Reworking a nanobody against a PIN domain protein, one design at a time

The target is a PIN domain-containing protein from the TACK group of archaea. PIN domains are a widespread fold, found in many enzymes that cut RNA. The binder is a nanobody of 117 residues. Nothing here was tested in a lab: the structures come from a structure prediction model, and its own score for the interface was used to call the effect of every change.

Target sequence: MALRAILDTRFYFSYYSPESRKVADWSRELVHKAVRGELPLASSTVTIAELYATMGRRLGIEAVRMRIASMKASNIGLIPVTEDVASLAGRISLRAPSVPLADALIAATARIHSNGVVVTDDEHFGLIEGIKARWMAKV

Starting nanobody: QVQLQESGGGLVQPGGSLRLSCAASGSISSITDLGWYRQAPGKQRELVAAIFPLGITVYADSVKGRFTISRDNAKNTVYLQMNSLKPEDTAVYYCTALSGRLGNLYWGQGTQVTVSS

Modelled complex:
Amino acid sequence: MALRAILDTRFYFSYYSPESRKVADWSRELVHKAVRGELPLASSTVTIAELYATMGRRLGIEAVRMRIASMKASNIGLIPVTEDVASLAGRISLRAPSVPLADALIAATARIHSNGVVVTDDEHFGLIEGIKARWMAKV
Amino acid sequence: QVQLQESGGGLVQPGGSLRLSCAASGSISSITDLGWYRQAPGKQRELVAAIFPLGITVYADSVKGRFTISRDNAKNTVYLQMNSLKPEDTAVYYCTALSGRLGNLYWGQGTQVTVSS
């Protein structure tokens, strides 16, 4: 099944702690569509590492484990960093050296698996050729 | 601050049932995830069941089909219905609540469940 988008780690911060009612409604509807099988979404396994590295410092390991369990139960796929993803991320990094490697890996995953579509408001993705960043929008 | 109060533990024979309750009070509007952990003597604490936004639930493999987590928002209470209990289910059961990104994972005091002849 072709994926409609890759969810950047950034998405989960807003999903779990929405900045506004509009963000809450938008992010929850997106996840609800994934749960119902109406919107094929995934994240890179890099997102697992990033959730531990960020949320884990503030909330502890058990809270992150619960959040990862929620993501898996929501019918959101997990795409491993394969050799072709890693190779493409490396080339992205060469062309856009200011983009963090994690973002390059997520972008490479999207270029291979979701026709370049990434759900994020992170401006780094605007520096990457072939990426269609979506935020507070239809996916 | 969130306070969690468990009830419903006790002694039950193998094959029996128990229903655990956990009442939440305090700053509960920020809670997104509710769950039950358990810890047997000498063992690590393990996630038993959790309920997430949109009513999404997860269960440990060892309890799937036997335990059901549910939530009553009007009573601010989460339940764990435990059926077909086995001696291996003997543990202290802890209610947990997780508030948003910047909050904490809150724990109740625990309630003892003992499954024995």

Residues are numbered sequentially along each chain. The nanobody sat on a mostly helical face of the target. Its CDR2 supplied a row of greasy side chains: F52 lay against the target's M66, A69 and S70, L54 against V31 and H32, I56 against V35, A73 and S74, and V58 against A69. In CDR3, L98 covered A63 and R67, while L105 touched E62. Polar contacts ran along one edge, where the binder's T32 and D33 both held the target's R67, and framework Y37 hydrogen-bonded to E62.

The first design carried two CDR3 changes, L98R and R101T, and it ranked far worse than the start. L98 had been resting on the target's A63 and R67, and R101 had only grazed S17. The model settled on no clear position for either new side chain. A likely problem is charge, since R98 would bring a positive group towards the target's own positive R67. The starting design remained the reference.

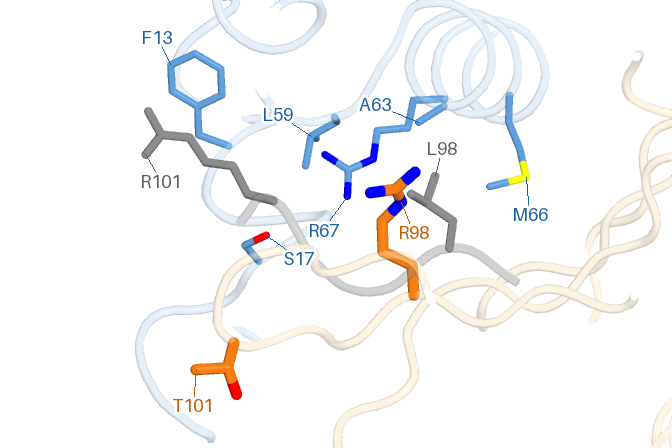
Close-up of L98R and R101T, with the old side chains in gray, the new ones in orange and target residues including A63, R67 and S17 in blue. Dashes in these pictures mark polar contacts in a single prediction; only those that persist from model to model count as bonds in the text.

Next came F52P in CDR2 with N104D in CDR3. This pair is predicted to destabilize the complex severely. F52 had covered the target's M66, A69 and S70, whereas N104 had made only slight contact with R58 and L59. Neither replacement was placed with any certainty. Proline restricts the backbone, which may have disturbed the loop, but the pair doesn't show which change did the harm.

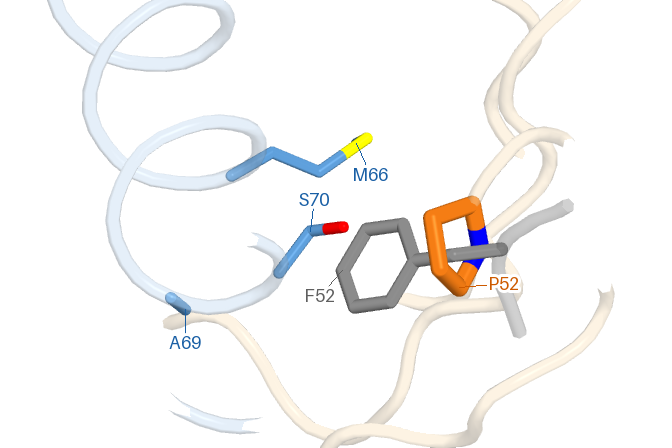
Close-up of F52P beside the target's M66, A69 and S70.

F52V was then made alone, and it ranked better, so it became the best design so far. The smaller V52 kept only S70 of the old contacts. Around it, the binder's D33, L47 and L98 now rested on the target's M66, while the polar contacts from T32 and D33 to R67 and from Y37 to E62 disappeared. One inference is that a less bulky side chain let its neighbours close around M66.

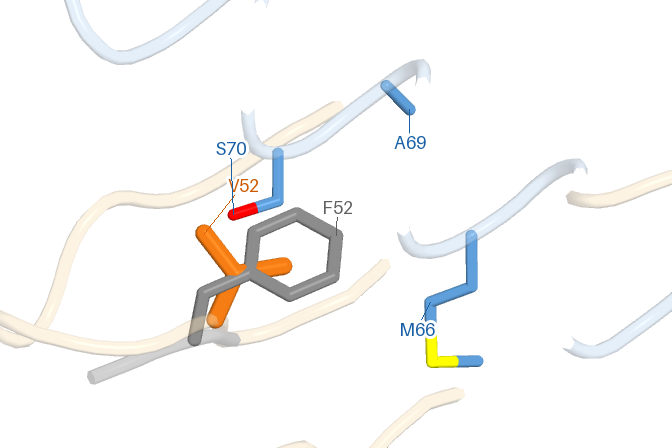
Close-up of F52V beside the target's M66, A69 and S70.

On that background, I56V in CDR2 was joined by G100T in CDR3, and the design ranked far worse. V56 still touched A73 and picked up V35, but lost S74. At the other site, G100 had made a backbone hydrogen bond to the target's S17, and T100 only brushed Y16, S17 and R67. The lost hydrogen bond may have mattered, though the two changes can't be separated. F52V stayed the best design so far.

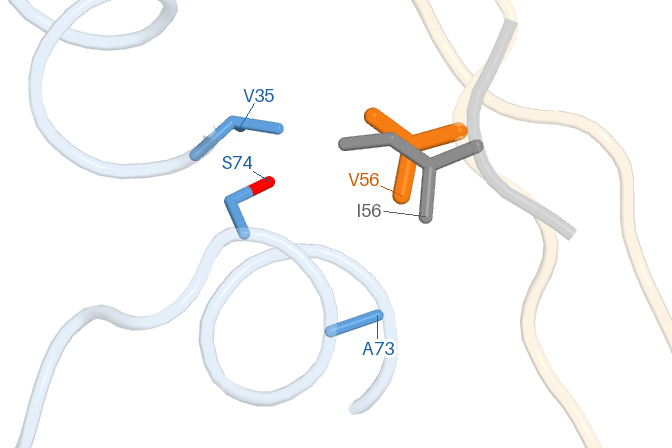
Close-up of I56V beside the target's V35, A73 and S74.

L54V and G103F followed, and together they are expected to reduce affinity strongly. L54 had reached the target's V31 and H32; the shorter V54 met R28 instead. F103 did gain contacts with R58 and L59, where G103 had offered almost nothing. Those gains didn't rescue the design, possibly because V54 was too short to cover V31 and H32.

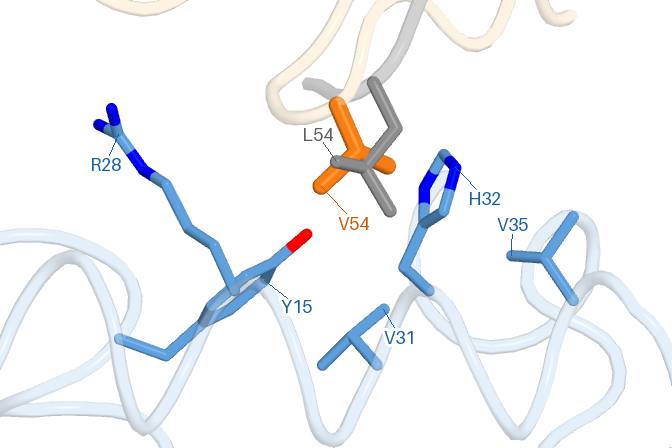
Close-up of L54V among the target's Y15, R28, V31, H32 and V35.

In the next design, L54H and L98Q put polar side chains at two greasy positions. It ranked far worse than the best design so far. L54 had been lying on the target's V31 and H32, and L98 on A63, M66 and R67. No reliable position emerged for H54 or Q98. The probable reason is polarity, as both replacements give up greasy surface where the target offers nonpolar side chains.

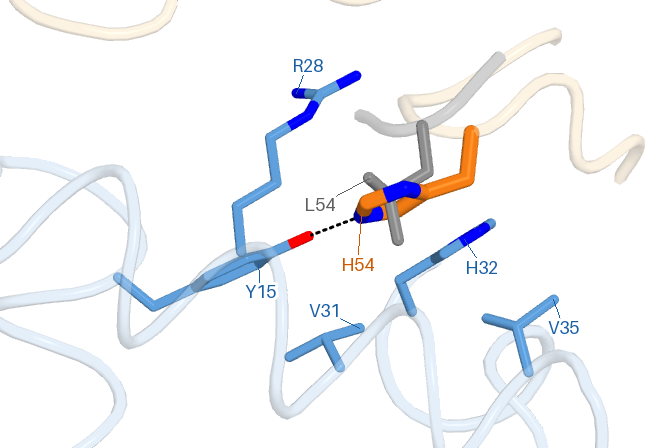
Close-up of L54H among the target's Y15, R28, V31, H32 and V35.

V52N was paired with G103L, and again the complex is predicted to be much less stable. V52 had sat against the target's S70, and G103 had lightly touched L59. Neither new side chain had a dependable placement, so there are no new contacts to compare. Asparagine is close to valine in size but polar, which may suit this spot less well; the part played by L103 is unknown.

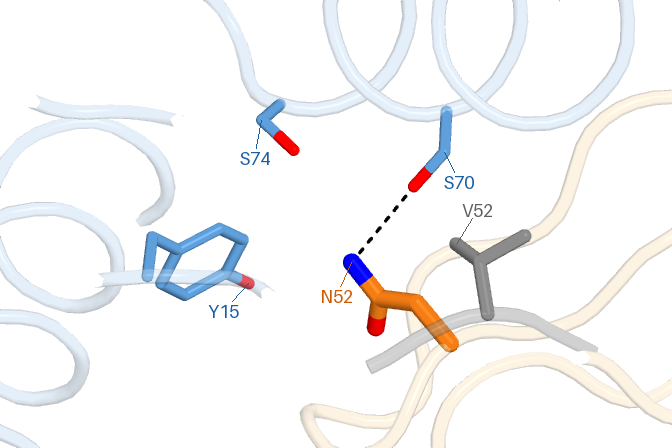
Close-up of V52N beside the target's Y15, S70 and S74.

P53F and L54G changed two neighbours in CDR2, and the result ranked far worse. F53 settled on the target's Y15 and R28, a firmer contact than P53 had made. G54, however, has no side chain to replace L54 on V31 and H32, and the binder's D33 and L47 also came away from M66. The empty space at 54 probably cost more than F53 returned.

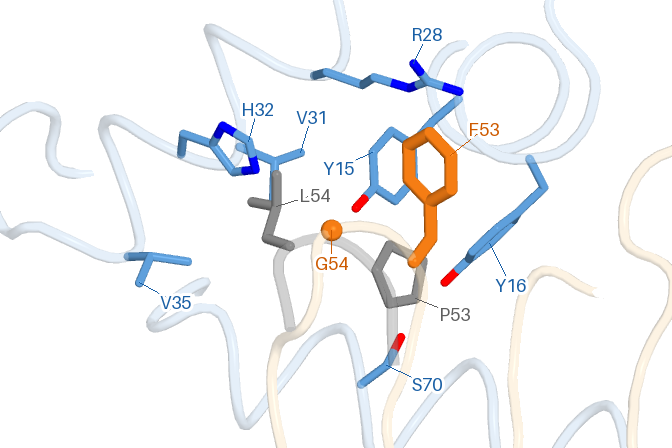
Close-up of P53F and L54G, with target residues including Y15, R28, V31 and H32.

A larger side chain came to the same CDR2 position with L54Y, alongside N104Y in CDR3. This design, too, is expected to bind far more weakly. Y54 rested on the target's Y15 and R28 and hydrogen-bonded to R28, but it left V31 and H32. Y104 touched L59 as lightly as N104 had. Tyrosine may simply be too bulky to fit where L54 did.

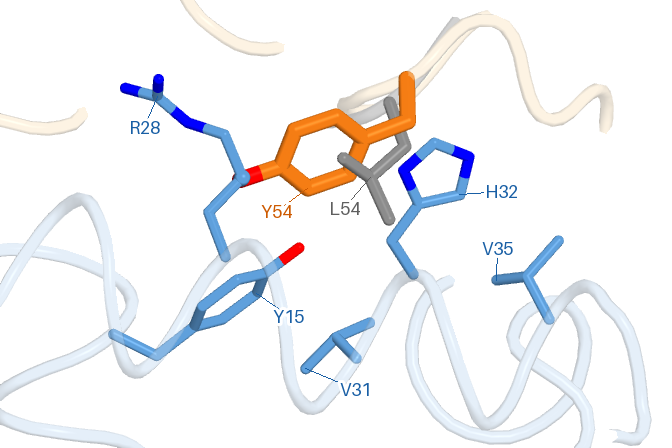
Close-up of L54Y among the target's Y15, R28, V31, H32 and V35.

I56T and S99T were tried together, and the design ranked far worse. I56 had been lying against the target's A73 and S74, while S99 had scarcely met R67. The model was unsure where both threonines belonged. T56 is smaller and more polar than isoleucine, a plausible handicap on this patch, but S99T can't be ruled out as a contributor.

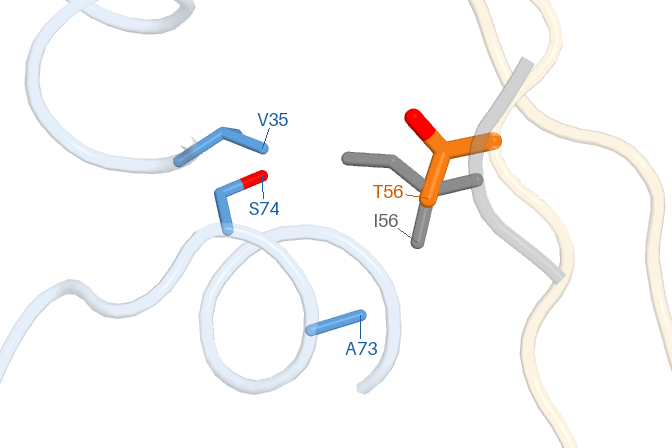
Close-up of I56T beside the target's V35, A73 and S74.

The next pair was P53L in CDR2 and G103W in CDR3. It ranked better and replaced F52V alone as the best design so far. L53 lay on the target's Y15 and Y16, where P53 had made only loose contact. W103 covered F13, M55, R58 and L59, and added a side-chain hydrogen bond to S17 and a backbone one to R58. Tryptophan's large aromatic surface probably helped, although the two changes were never tested apart.

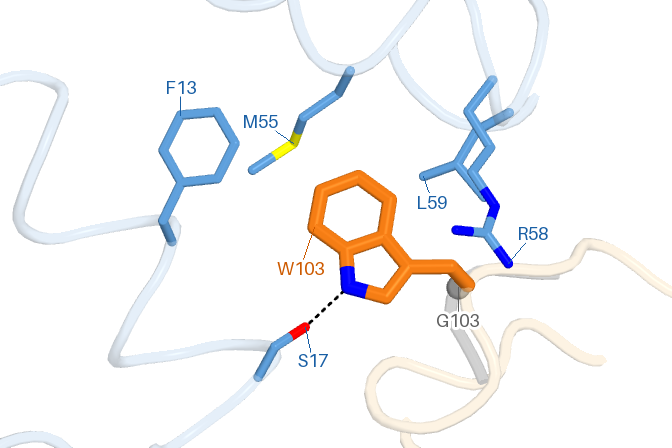
Close-up of G103W among the target's F13, S17, M55, R58 and L59.

I56T returned on this new background, now with W103Y. The pair is predicted to destabilize the complex badly. T56 kept A73 but lost V35 and S74. Y103 held on to S17, R58 and L59, yet gave up F13, M55 and the backbone hydrogen bond to R58. Both new side chains are smaller than the ones they replaced, and the lost coverage at either site could explain the drop.

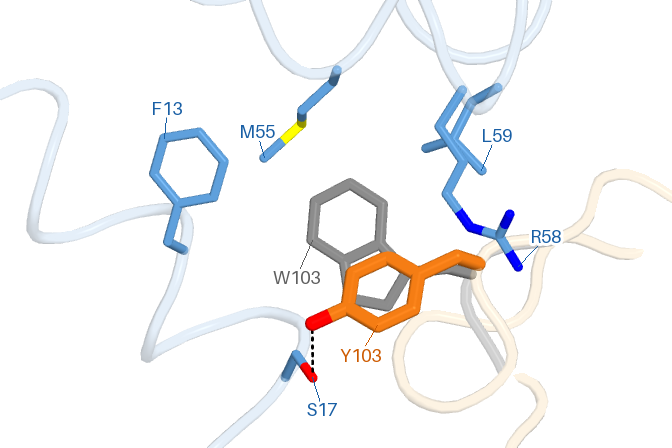
Close-up of W103Y among the target's F13, S17, M55, R58 and L59.

I56K was combined with L102V, and the design ranked worse, though the fall was less steep than with I56T and W103Y. K56 touched only A73 of the three target residues I56 had covered. L102 had made a backbone hydrogen bond to the target's R58, and V102 lost it. A charged lysine is a poor match for the nonpolar V35 and A73, which may account for part of the decline.

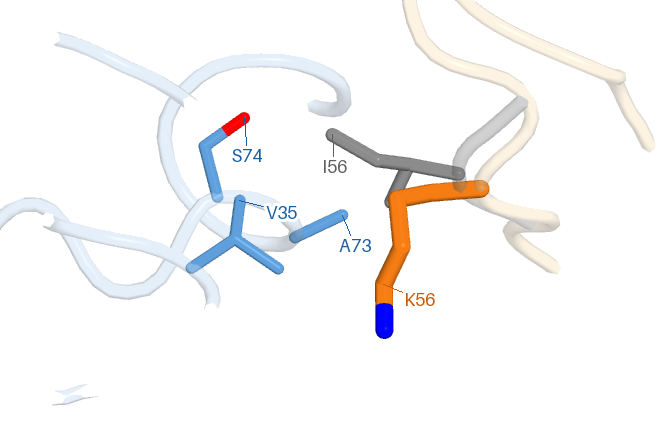
Close-up of I56K beside the target's V35, A73 and S74.

L54M and L98I exchanged greasy side chains for other greasy ones, and the design ranked level with the best so far, which was kept. M54 held all of L54's contacts, with R28, V31 and H32. I98 stayed on A63, M66 and R67 but let go of L59. Salt bridges appeared from the binder's D33 to R67 and from R45 to E62, while L105 left E62. Similar size and greasiness probably explain the even result.

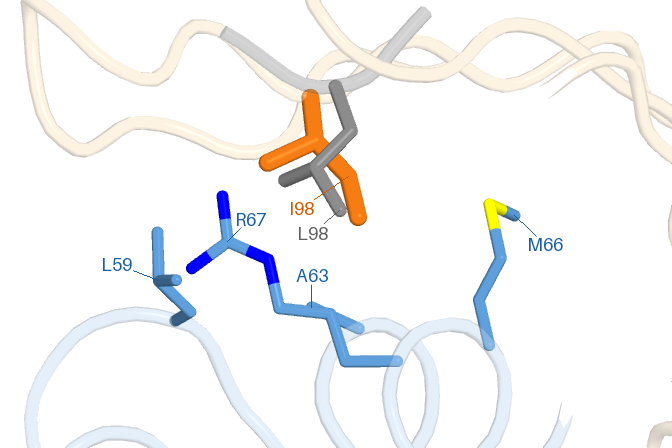
Close-up of L98I beside the target's L59, A63, M66 and R67.

L54R and G100D brought in one charge of each sign, and the design ranked far worse. R54 formed a salt bridge with the target's D25, but it also lay close to the positive R28 and lost V31 and H32. D100 lacked the backbone hydrogen bond that G100 had made to S17. Repulsion between R54 and R28 may have offset the new salt bridge.

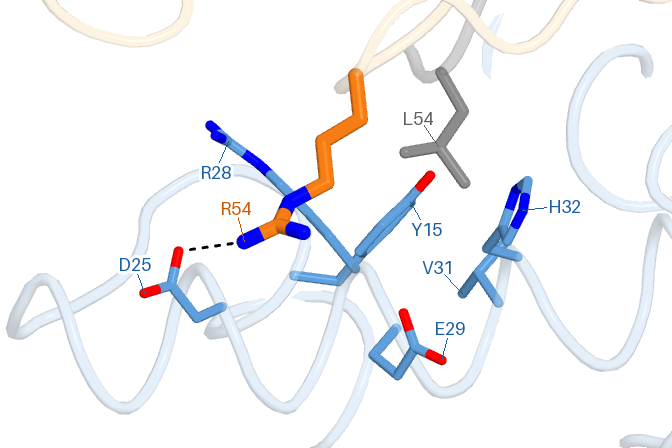
Close-up of L54R among the target's Y15, D25, R28, E29, V31 and H32.

L34V in CDR1 and L105Y in CDR3 were changed together. The design ranked better, and it became the best design so far. Residue 34 had no steady contact with the target before or after. Y105 rested on E62 and A63, just as L105 had. Elsewhere, the binder's R45 gained a salt bridge with E62, while Y37 lost M66 and I56 lost V35. These contacts don't clearly explain the gain, nor do they show which change produced it.

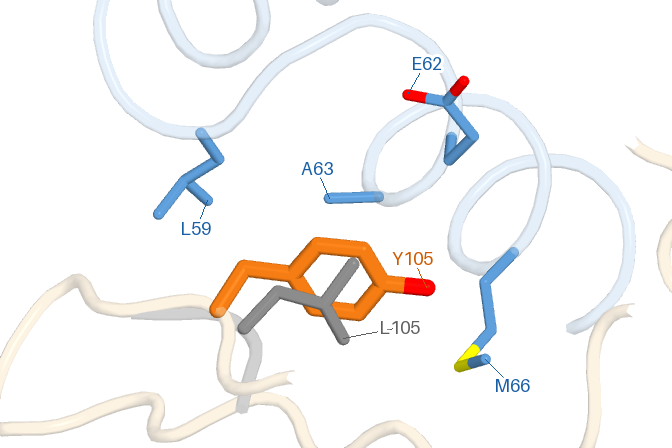
Close-up of L105Y beside the target's L59, E62, A63 and M66.

L53V, made alone, left the ranking about where it was, and the best design so far was retained. V53 stayed on the target's Y15 and Y16 and added R28, while the binder's L98 lost M66. Valine is shorter than leucine but just as nonpolar, which may be why so little changed.

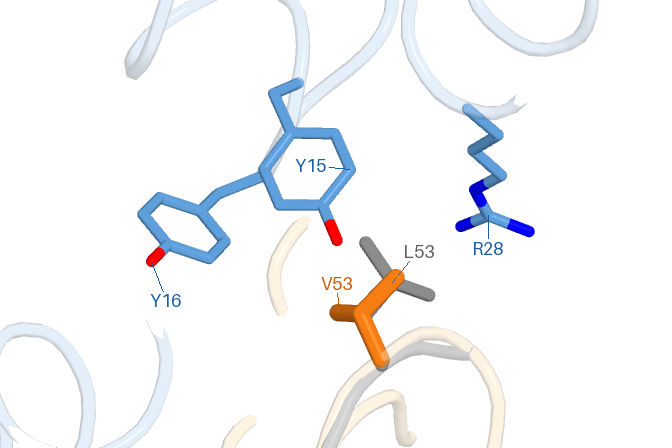
Close-up of L53V beside the target's Y15, Y16 and R28.

The best design overall therefore carried L34V, F52V, P53L, G103W and L105Y. It ranked far better than the start, and the model was confident of its interface.

Final nanobody: QVQLQESGGGLVQPGGSLRLSCAASGSISSITDVGWYRQAPGKQRELVAAIVLLGITVYADSVKGRFTISRDNAKNTVYLQMNSLKPEDTAVYYCTALSGRLWNYYWGQGTQVTVSS

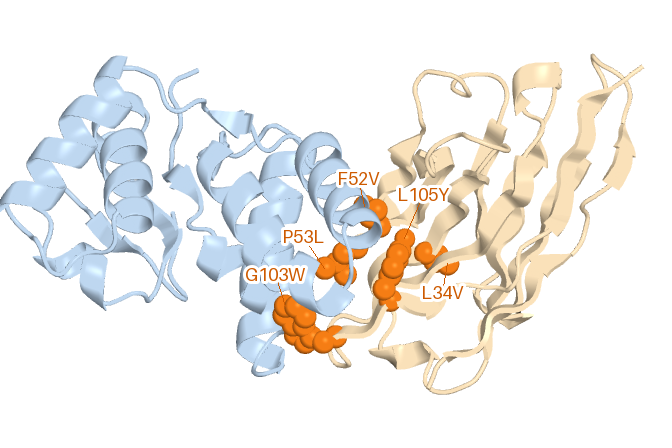
The whole final complex, with the target in pale blue, the binder in pale orange and the side chains that differ from the start as orange spheres.

What do the predictions favor on this target? Mainly a greasy CDR2 row. Position 54 needs a leucine or methionine to cover V31 and H32; designs with valine, glycine, histidine, tyrosine or arginine there all ranked far worse, though each carried a second change. Isoleucine is the safest choice at 56, against A73 and S74, since valine, threonine and lysine all appeared in losing pairs. At 52, valine beat phenylalanine in a clean single test, while proline and asparagine fell in pairs. At 53, leucine and valine did equally well against Y15 and Y16.

In CDR3, position 98 wants a nonpolar side chain such as leucine or isoleucine over A63, M66 and R67; arginine and glutamine were both in failing designs. W103 makes the broadest contact, spanning F13, M55, R58 and L59, and the designs with phenylalanine, leucine or tyrosine there fared poorly, again alongside other changes. G100 and L102 are best left alone, because their backbone hydrogen bonds to S17 and R58 were lost in designs that ranked lower. Tyrosine at 105 is favored, but only as tested with L34V. Above all, avoid putting polar or charged side chains in the greasy centre, and don't count on one new hydrogen bond or salt bridge to repay lost coverage.